# Redesigning a two-helix face against a BadM/Rrf2 family regulator

The target is a BadM/Rrf2 family transcriptional regulator from Bacillota, possibly a single domain of the full protein. Rrf2 family proteins are typically DNA-binding regulators with a winged helix-turn-helix fold.

Target sequence: MKISTKGRYGLTIMIALAKKQGEGPIPLKNIAKDHDLSEHYLEQLIAPLRNAGLVKSIRGAYGGYILARDAENITAGDIIRVLEGPISPVEVLEDEEPAKRELWIKIRDAVKEVLDTTTLQYLADYEGDNAQDAYMFYI

The binder is a 64-residue minibinder.

Starting design: QLYLSEAEYLKIDQEEFDAEVAKLKKKRDNGEISEEEYEELVKAAANKSFEIADEIFEAFAAQQ

Structure prediction before any mutation:
Amino acid sequence: MKISTKGRYGLTIMIALAKKQGEGPIPLKNIAKDHDLSEHYLEQLIAPLRNAGLVKSIRGAYGGYILARDAENITAGDIIRVLEGPISPVEVLEDEEPAKRELWIKIRDAVKEVLDTTTLQYLADYEGDNAQDAYMFYI
Amino acid sequence: QLYLSEAEYLKIDQEEFDAEVAKLKKKRDNGEISEEEYEELVKAAANKSFEIADEIFEAFAAQQ
């Protein structure tokens, strides 16, 4: 399995929505502008996420997109499966040696565990180097 | 050889996709294709654009 551009951008969109959860619908043009993406491009990424029930669209002058449920109840695995299909980092061949097949299954299961235990809320709350610098500055 | 930045190549890819969508909208609006055909053609164009973006990311990753 290789995380494609769809997976990368889809996660970016979902994180952006999670960071603004509770602030009302986020217009598509704001997401596009913040991430230097075309609106039509984003529409093609959002459509499968909406169809899978991860995102809702709100109509009207103050419309936009919101998460369909709390970011704590959405995992990176939920998002990746919608955009990339089944989590399968290594293609398992039918006639593969049993020891190698078992290794590939262990790798798949490890990847699934990371994705399925990483919540969208965790990703949205991740602070990185700037947060550490700010913390050190105030202490 | 890479003459532009990664961001510049990605922007060109998206601009070409937007131009293709504009052409398809004209065909739909003048009745050459149905709404359903329009949606399928835009989806196909988007998938091609995402594949080109994948190649761009890989080309720049290979420089490391």

The target site has two parts. One is the N-terminal stretch: Lys2 and Ser4 in a loop, then Thr5, Lys6, Arg8 and Tyr9 in a helix. The other is the loop Asp36, Leu37 and Ser38, running into a helix with His40, Tyr41, Gln44 and Leu45. It is a mixed surface, with basic side chains, hydroxyls and some greasy and aromatic patches. Binder helix 1 covers the second part, while helix 2 reaches across both.

Nothing here has been checked at the bench: the structures and the effects of every mutation are model predictions. "The parent" means the best design so far, and each variant was compared with it.

## 1. Alanine in place of Val21, asparagine in place of Asp54

In the parent, Val21 on helix 1 packed against target His40. Asp54 on helix 2 sat against Ser4 and hydrogen-bonded to Thr5 through both its backbone and its side chain.

Relative to the parent, this pair of mutations was predicted to disfavor complex formation strongly, so the parent stayed. The model gave no reliable placement for the variant, so there are no new contacts to read. Asparagine can still hydrogen-bond but lacks aspartate's negative charge, which may matter beside the basic N-terminal stretch. The shared blame can't be divided.

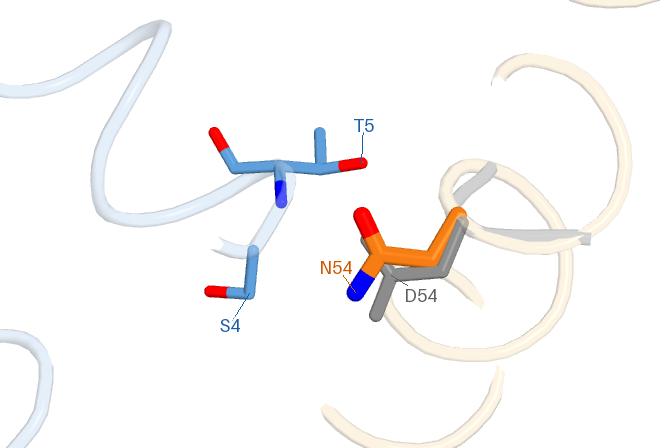
Close-up of asparagine (orange) in place of Asp54 (gray), laid onto the parent's pose, with target Ser4 and Thr5 in blue. Here and below, any dashes link polar atoms that lie close in one sampled model; the discussion ignores those that don't recur across predictions.

## 2. Glycine in place of Ala46, arginine in place of Phe50

Both positions are on helix 2. Ala46 packed on target Gln44, and Phe50 packed on Lys6, Tyr41 and Leu45.

Predicted binding of the target after these two mutations deteriorated badly, and the parent was kept. Again, the docked position was too uncertain to interpret. A likely factor is that arginine put a positive charge where a greasy ring had been, close to the target's own Lys6. Glycine may have contributed too, since it tends to loosen helices.

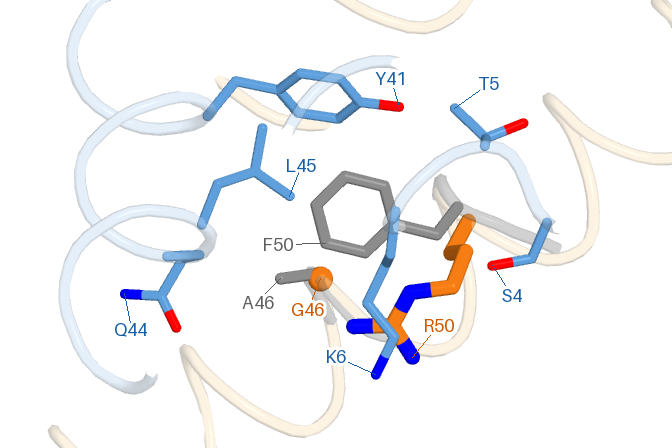
Close-up of arginine in place of Phe50 and glycine in place of Ala46, laid onto the parent's pose, with target Lys6, Tyr41, Gln44 and Leu45 among the residues drawn.

## 3. Leucine in place of Asp13, arginine in place of Phe57

Asp13 on helix 1 only grazed target Tyr41. Phe57, near the end of helix 2, packed on Thr5 and Tyr9.

The Leu13/Arg57 variant was a keeper, predicted to bind the target better, and it became the new parent. Leu13 still only brushed Tyr41. Arg57 swapped the aromatic packing for a hydrogen bond to Thr5, though it sat near the like-charged Arg8. Elsewhere, Asn47 lost its hydrogen bond to Lys6, and Asp54 lost the one made by its backbone. That tally doesn't clearly explain a gain, and the two mutations weren't separated.

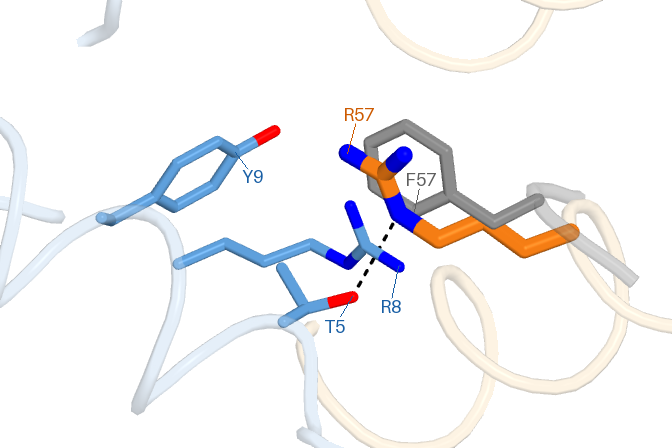
Close-up of arginine in place of Phe57, with target Thr5, Arg8 and Tyr9.

## 4. Aspartate in place of Phe50, asparagine in place of Asp54

Phe50 still packed on target Lys6, Tyr41 and Leu45. Asp54 still touched Ser4 and used its side chain to hydrogen-bond to Thr5, both backbone and side chain.

Basically, this pair was predicted to push binding sharply downward, and the parent stayed. No dependable pose came out. Aspartate is small and charged, so it probably couldn't replace the greasy contact Phe50 made with Tyr41 and Leu45. Asn54 had now appeared in two failing pairs, but never alone.

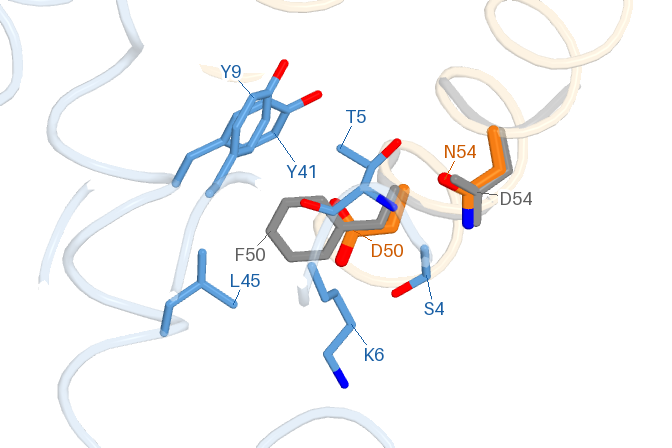
Close-up of aspartate in place of Phe50 and asparagine in place of Asp54, laid onto the parent's pose, with target Ser4, Thr5, Lys6, Tyr41 and Leu45 among the residues drawn.

## 5. Asparagine in place of Gln14, isoleucine in place of Val21

Gln14 on helix 1 packed on target Leu37, Ser38 and Tyr41, and its side chain hydrogen-bonded to the backbone of Ser38. Val21 packed on His40.

Mutant: Asn14 with Ile21; predicted classification: strongly affinity-reducing. The parent stayed. Here the pose could be read. Asn14 bonded to Tyr41 and to the backbone of Asp36, but lost Ser38 and the packing on Leu37. Ile21 kept His40, and Phe17 picked up Ser38, while Lys11 lost its salt bridge with Asp36. Asparagine is one carbon shorter than glutamine, which may be why the old contacts weren't held.

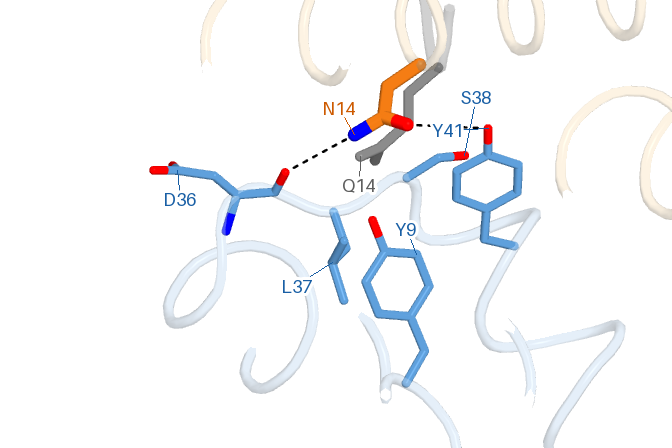
Close-up of asparagine in place of Gln14, with target Asp36, Leu37, Ser38 and Tyr41 among the residues drawn.

## 6. Asparagine in place of Gln14, asparagine in place of Ala53

Gln14 had the same contacts as before. Ala53, on helix 2, packed on target Thr5.

Predicted affinity annotation (Asn14 with Asn53): a large decline from the parent, which was kept. Asn53 actually added hydrogen bonds to Thr5 and Tyr9, Asn47 regained Lys6, and Phe17 and Phe50 gained packing. Against that, Asn14 again lost Leu37 and Ser38, the Lys11 salt bridge to Asp36 went again, and Arg57 lost Thr5. The repeated loss around position 14 is suggestive, though Asn14 was never tried alone.

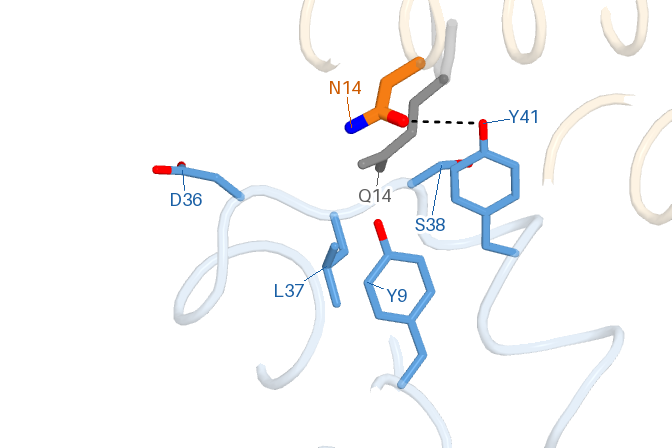
Close-up of asparagine in place of Gln14, with target Asp36, Leu37, Ser38 and Tyr41 among the residues drawn.

## 7. Methionine in place of Ser49, isoleucine in place of Phe50

Ser49 on helix 2 hydrogen-bonded to target Tyr41 and packed against it. Its neighbor Phe50 packed on Lys6, Tyr41 and Leu45.

Relative to the parent, Met49 with Ile50 was predicted to disfavor complex formation heavily. The parent stayed. The modelled placement was too shaky for contacts. Methionine can't make serine's hydroxyl hydrogen bond and is much bulkier, which is one plausible cause. Whether Ile50 also hurt can't be told from this pair.

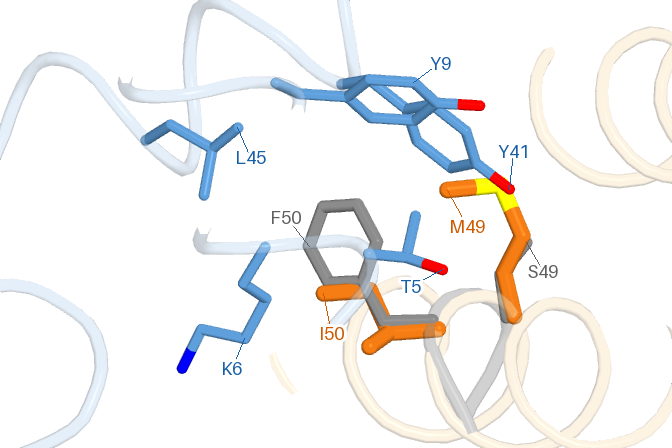
Close-up of isoleucine in place of Phe50 and methionine in place of Ser49, laid onto the parent's pose, with target Lys6, Tyr41 and Leu45 among the residues drawn.

## 8. Tyrosine in place of Phe50, tyrosine in place of Glu58

Phe50 had the same three partners. Glu58, further along helix 2, formed a salt bridge with target Lys2.

Predicted binding of the target by the double-tyrosine variant deteriorated by a wide margin, so the parent was retained. No trustworthy interface was produced. Tyr58 has no negative charge to pair with Lys2, and Tyr50 adds a polar hydroxyl to a greasy contact; either might have hurt.

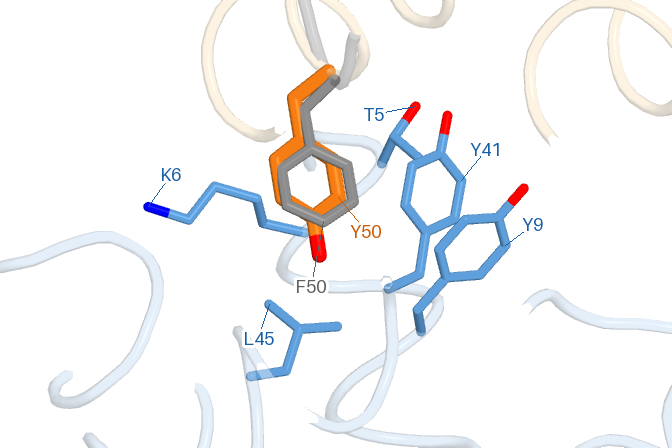
Close-up of tyrosine in place of Phe50, laid onto the parent's pose, with target Lys6, Tyr41 and Leu45 among the residues drawn.

## 9. Tyrosine in place of Lys11, tyrosine in place of Phe50

Lys11 on helix 1 made a salt bridge with target Asp36. Phe50 was again the packing residue on Lys6, Tyr41 and Leu45.

The Tyr11/Tyr50 variant was a drop, predicted to bind the target far worse, and the parent stayed. The model couldn't settle on a pose. Tyr11 gives up the positive charge that faced Asp36, a reasonable suspect, but Tyr50 is equally entangled in the result.

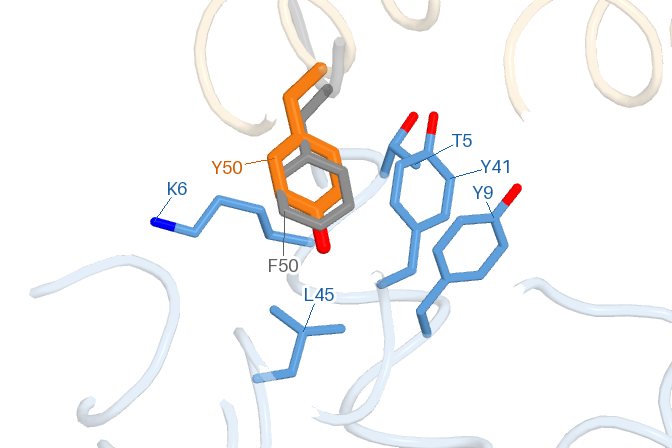
Close-up of tyrosine in place of Phe50, laid onto the parent's pose, with target Lys6, Tyr41 and Leu45 among the residues drawn.

## 10. Methionine in place of Lys11, isoleucine in place of Leu13

Lys11 held its salt bridge with target Asp36, while Leu13 made only slight contact with Tyr41.

Basically, this pair was predicted to push binding downward, though less drastically than many others here. The parent stayed. Met11 had no lasting contact with the target, and Ile13 touched Tyr41 as lightly as leucine had. The lost charge pair is the likelier reason, since little changed at position 13.

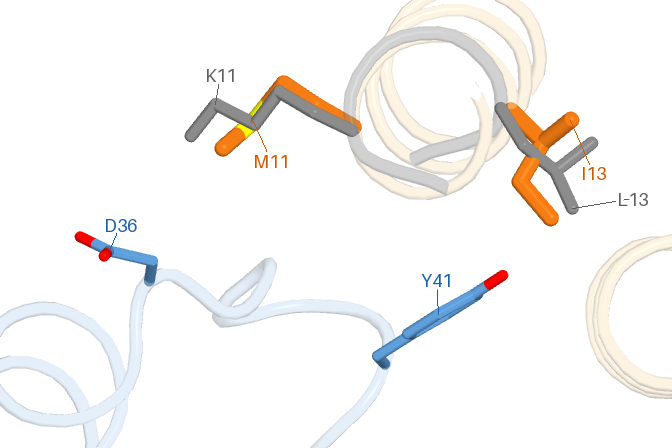
Close-up of methionine in place of Lys11 and isoleucine in place of Leu13, with target Asp36 and Tyr41.

## 11. Glutamine in place of Lys25, alanine in place of Lys43

Both lysines were at the margins: Lys25 on helix 1 skimmed target His40, and Lys43 on helix 2 skimmed Gln44.

Mutant: Gln25 with Ala43; predicted classification: affinity-neutral. The parent was kept. The replacements made the same marginal contacts, so neither lysine's charge seems to have been doing much for this interface.

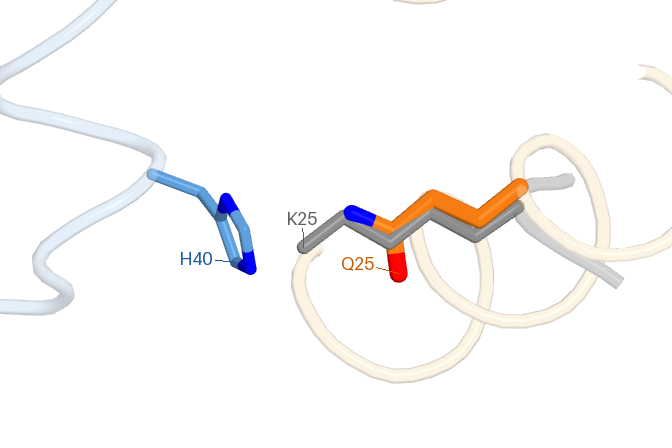
Close-up of glutamine in place of Lys25, with target His40.

## 12. Arginine in place of Asp18

This was a single mutation. Asp18 on helix 1 hydrogen-bonded to target Ser38.

Predicted affinity annotation (Arg18): a steep decline from the parent, which stayed. With nothing else changed, the loss belongs to this position. The pose was not reliable, but arginine is far larger and reverses the charge, so it probably couldn't fill aspartate's role beside Ser38.

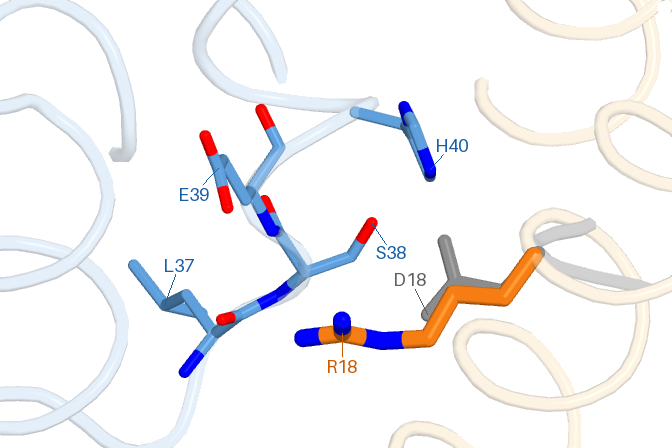
Close-up of arginine in place of Asp18, laid onto the parent's pose, with target Leu37, Ser38, Glu39 and His40.

## 13. Tyrosine in place of Asp54, lysine in place of Arg57

Asp54 packed on target Ser4 and hydrogen-bonded to Thr5 through its side chain. Arg57 hydrogen-bonded to Thr5 near Arg8.

Relative to the parent, Tyr54 with Lys57 was predicted to disfavor complex formation by a large margin, and the parent stayed. No contacts could be assigned with confidence. Lys57 keeps the positive charge, so the bulky, uncharged Tyr54 is the more obvious suspect, though not a proven one.

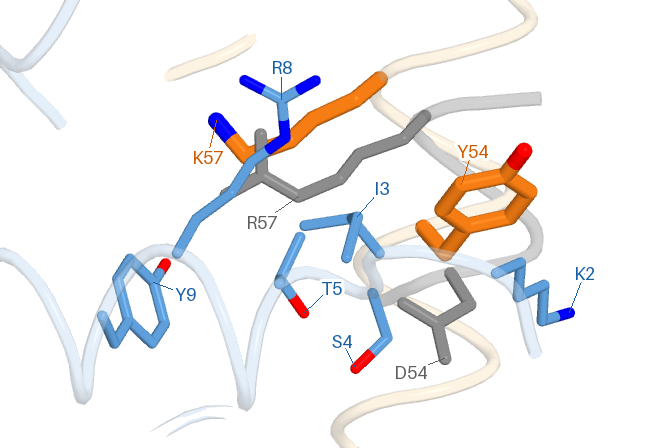
Close-up of tyrosine in place of Asp54 and lysine in place of Arg57, with target Lys2, Ser4, Thr5 and Arg8 among the residues drawn.

## 14. Leucine in place of Asp54, asparagine in place of Glu58

Asp54 had the same Ser4 and Thr5 contacts, and Glu58 its salt bridge with target Lys2.

Predicted binding of the target after this pair deteriorated severely; the parent was kept. The binding pose was again unclear. Both mutations removed a negative charge near Lys2, and leucine can't hydrogen-bond to Thr5 through its side chain. Either loss could account for the result.

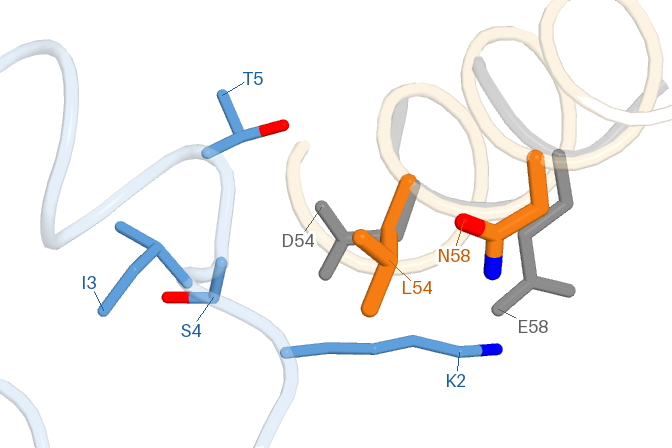
Close-up of leucine in place of Asp54 and asparagine in place of Glu58, laid onto the parent's pose, with target Lys2, Ile3, Ser4 and Thr5.

## 15. Tryptophan in place of Asn47, aspartate in place of Glu58

Asn47 on helix 2 had only a glancing contact with target Lys6. Glu58 paired with Lys2.

The Trp47/Asp58 variant was a keeper, predicted to bind the target better, and it became the new parent. Trp47 packed on Lys6, and Asp58 kept the salt bridge with Lys2. The large aromatic surface over Lys6 is the clearest new contact and probably helped, but the two mutations came together.

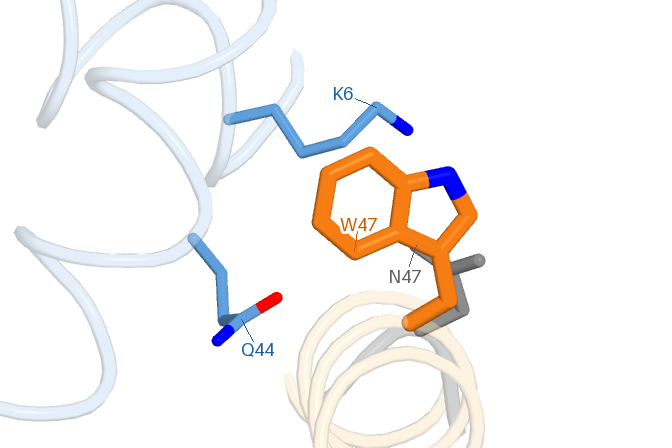
Close-up of tryptophan in place of Asn47, with target Lys6 and Gln44.

## 16. Glutamate in place of Leu13

Another single mutation. Leu13 was still just skirting target Tyr41.

Basically, Glu13 was predicted to push binding nowhere, and the parent stayed. Glutamate made the same faint contact. Position 13 appears to sit too far out for its polarity to matter much.

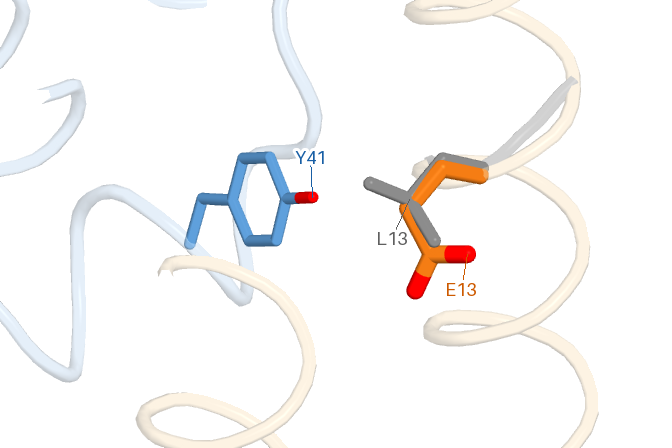
Close-up of glutamate in place of Leu13, with target Tyr41.

## 17. Leucine in place of Phe50

Also a single mutation. In this parent, Phe50 packed on target Lys6, Tyr9, Tyr41 and Leu45.

Mutant: Leu50; predicted classification: affinity-enhancing. It became the new parent. Leu50 packed on Thr5, Tyr9 and Tyr41, giving up Lys6 and Leu45. Elsewhere, Gln14 gained a side-chain hydrogen bond to the backbone of Asp36, and Phe17 gained packing on Ser38. A smaller greasy side chain may simply have let the helices settle better.

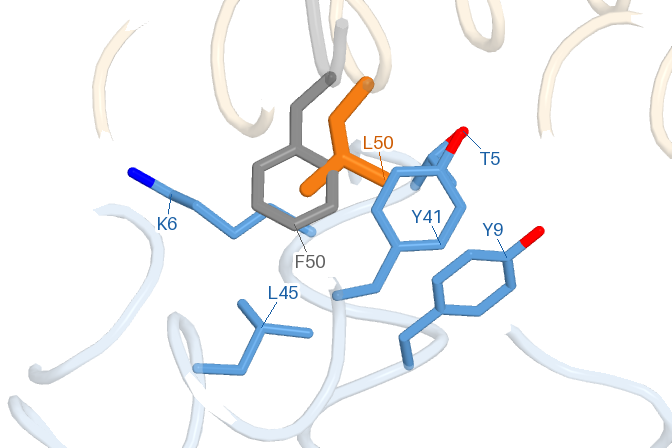
Close-up of leucine in place of Phe50, with target Thr5, Lys6, Tyr9, Tyr41 and Leu45.

## The final design

This last variant was the best overall, and was predicted to bind far better than the starting design. It carries Leu13, Trp47, Leu50, Arg57 and Asp58.

Final design: QLYLSEAEYLKILQEEFDAEVAKLKKKRDNGEISEEEYEELVKAAAWKSLEIADEIRDAFAAQQ

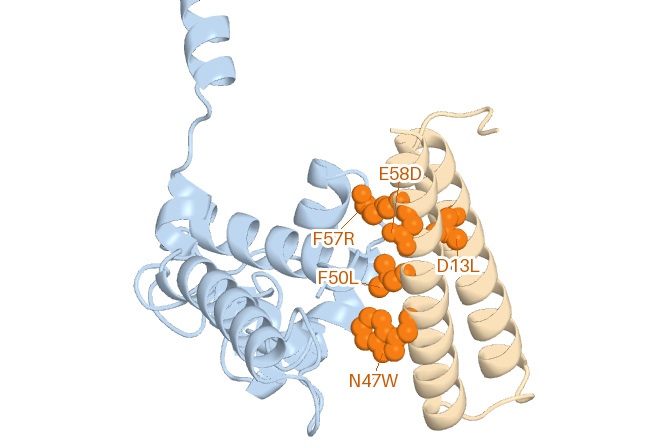
The whole final complex, with the target in pale blue, the binder in pale orange and the side chains that differ from the start as orange spheres.

## What this target wants from a binder

On helix 1, the predictions favor a positive charge at position 11 for Asp36, glutamine at 14 for the Asp36 to Ser38 loop and Tyr41, and aspartate at 18 for Ser38. Only position 18 was tested alone. Phe17 and a small greasy residue at 21 complete that side, packing on His40.

On helix 2, they favor a broad aromatic at 47 over Lys6, serine at 49 for Tyr41, and leucine at 50. Charged residues and tyrosine at 50 appeared only in losing pairs, as did isoleucine. Aspartate at 54 looks important for Ser4 and Thr5: asparagine, tyrosine and leucine all came with large predicted losses, though always alongside another mutation. An acid at 58 suits Lys2, and arginine at 57 was accepted despite Arg8 nearby.

Positions 13, 25 and 43 look forgiving, so they are sensible places to adjust other properties. The main things to avoid are losing the charges that face Asp36 and Lys2, and putting polar or charged groups into the greasy contact at 50.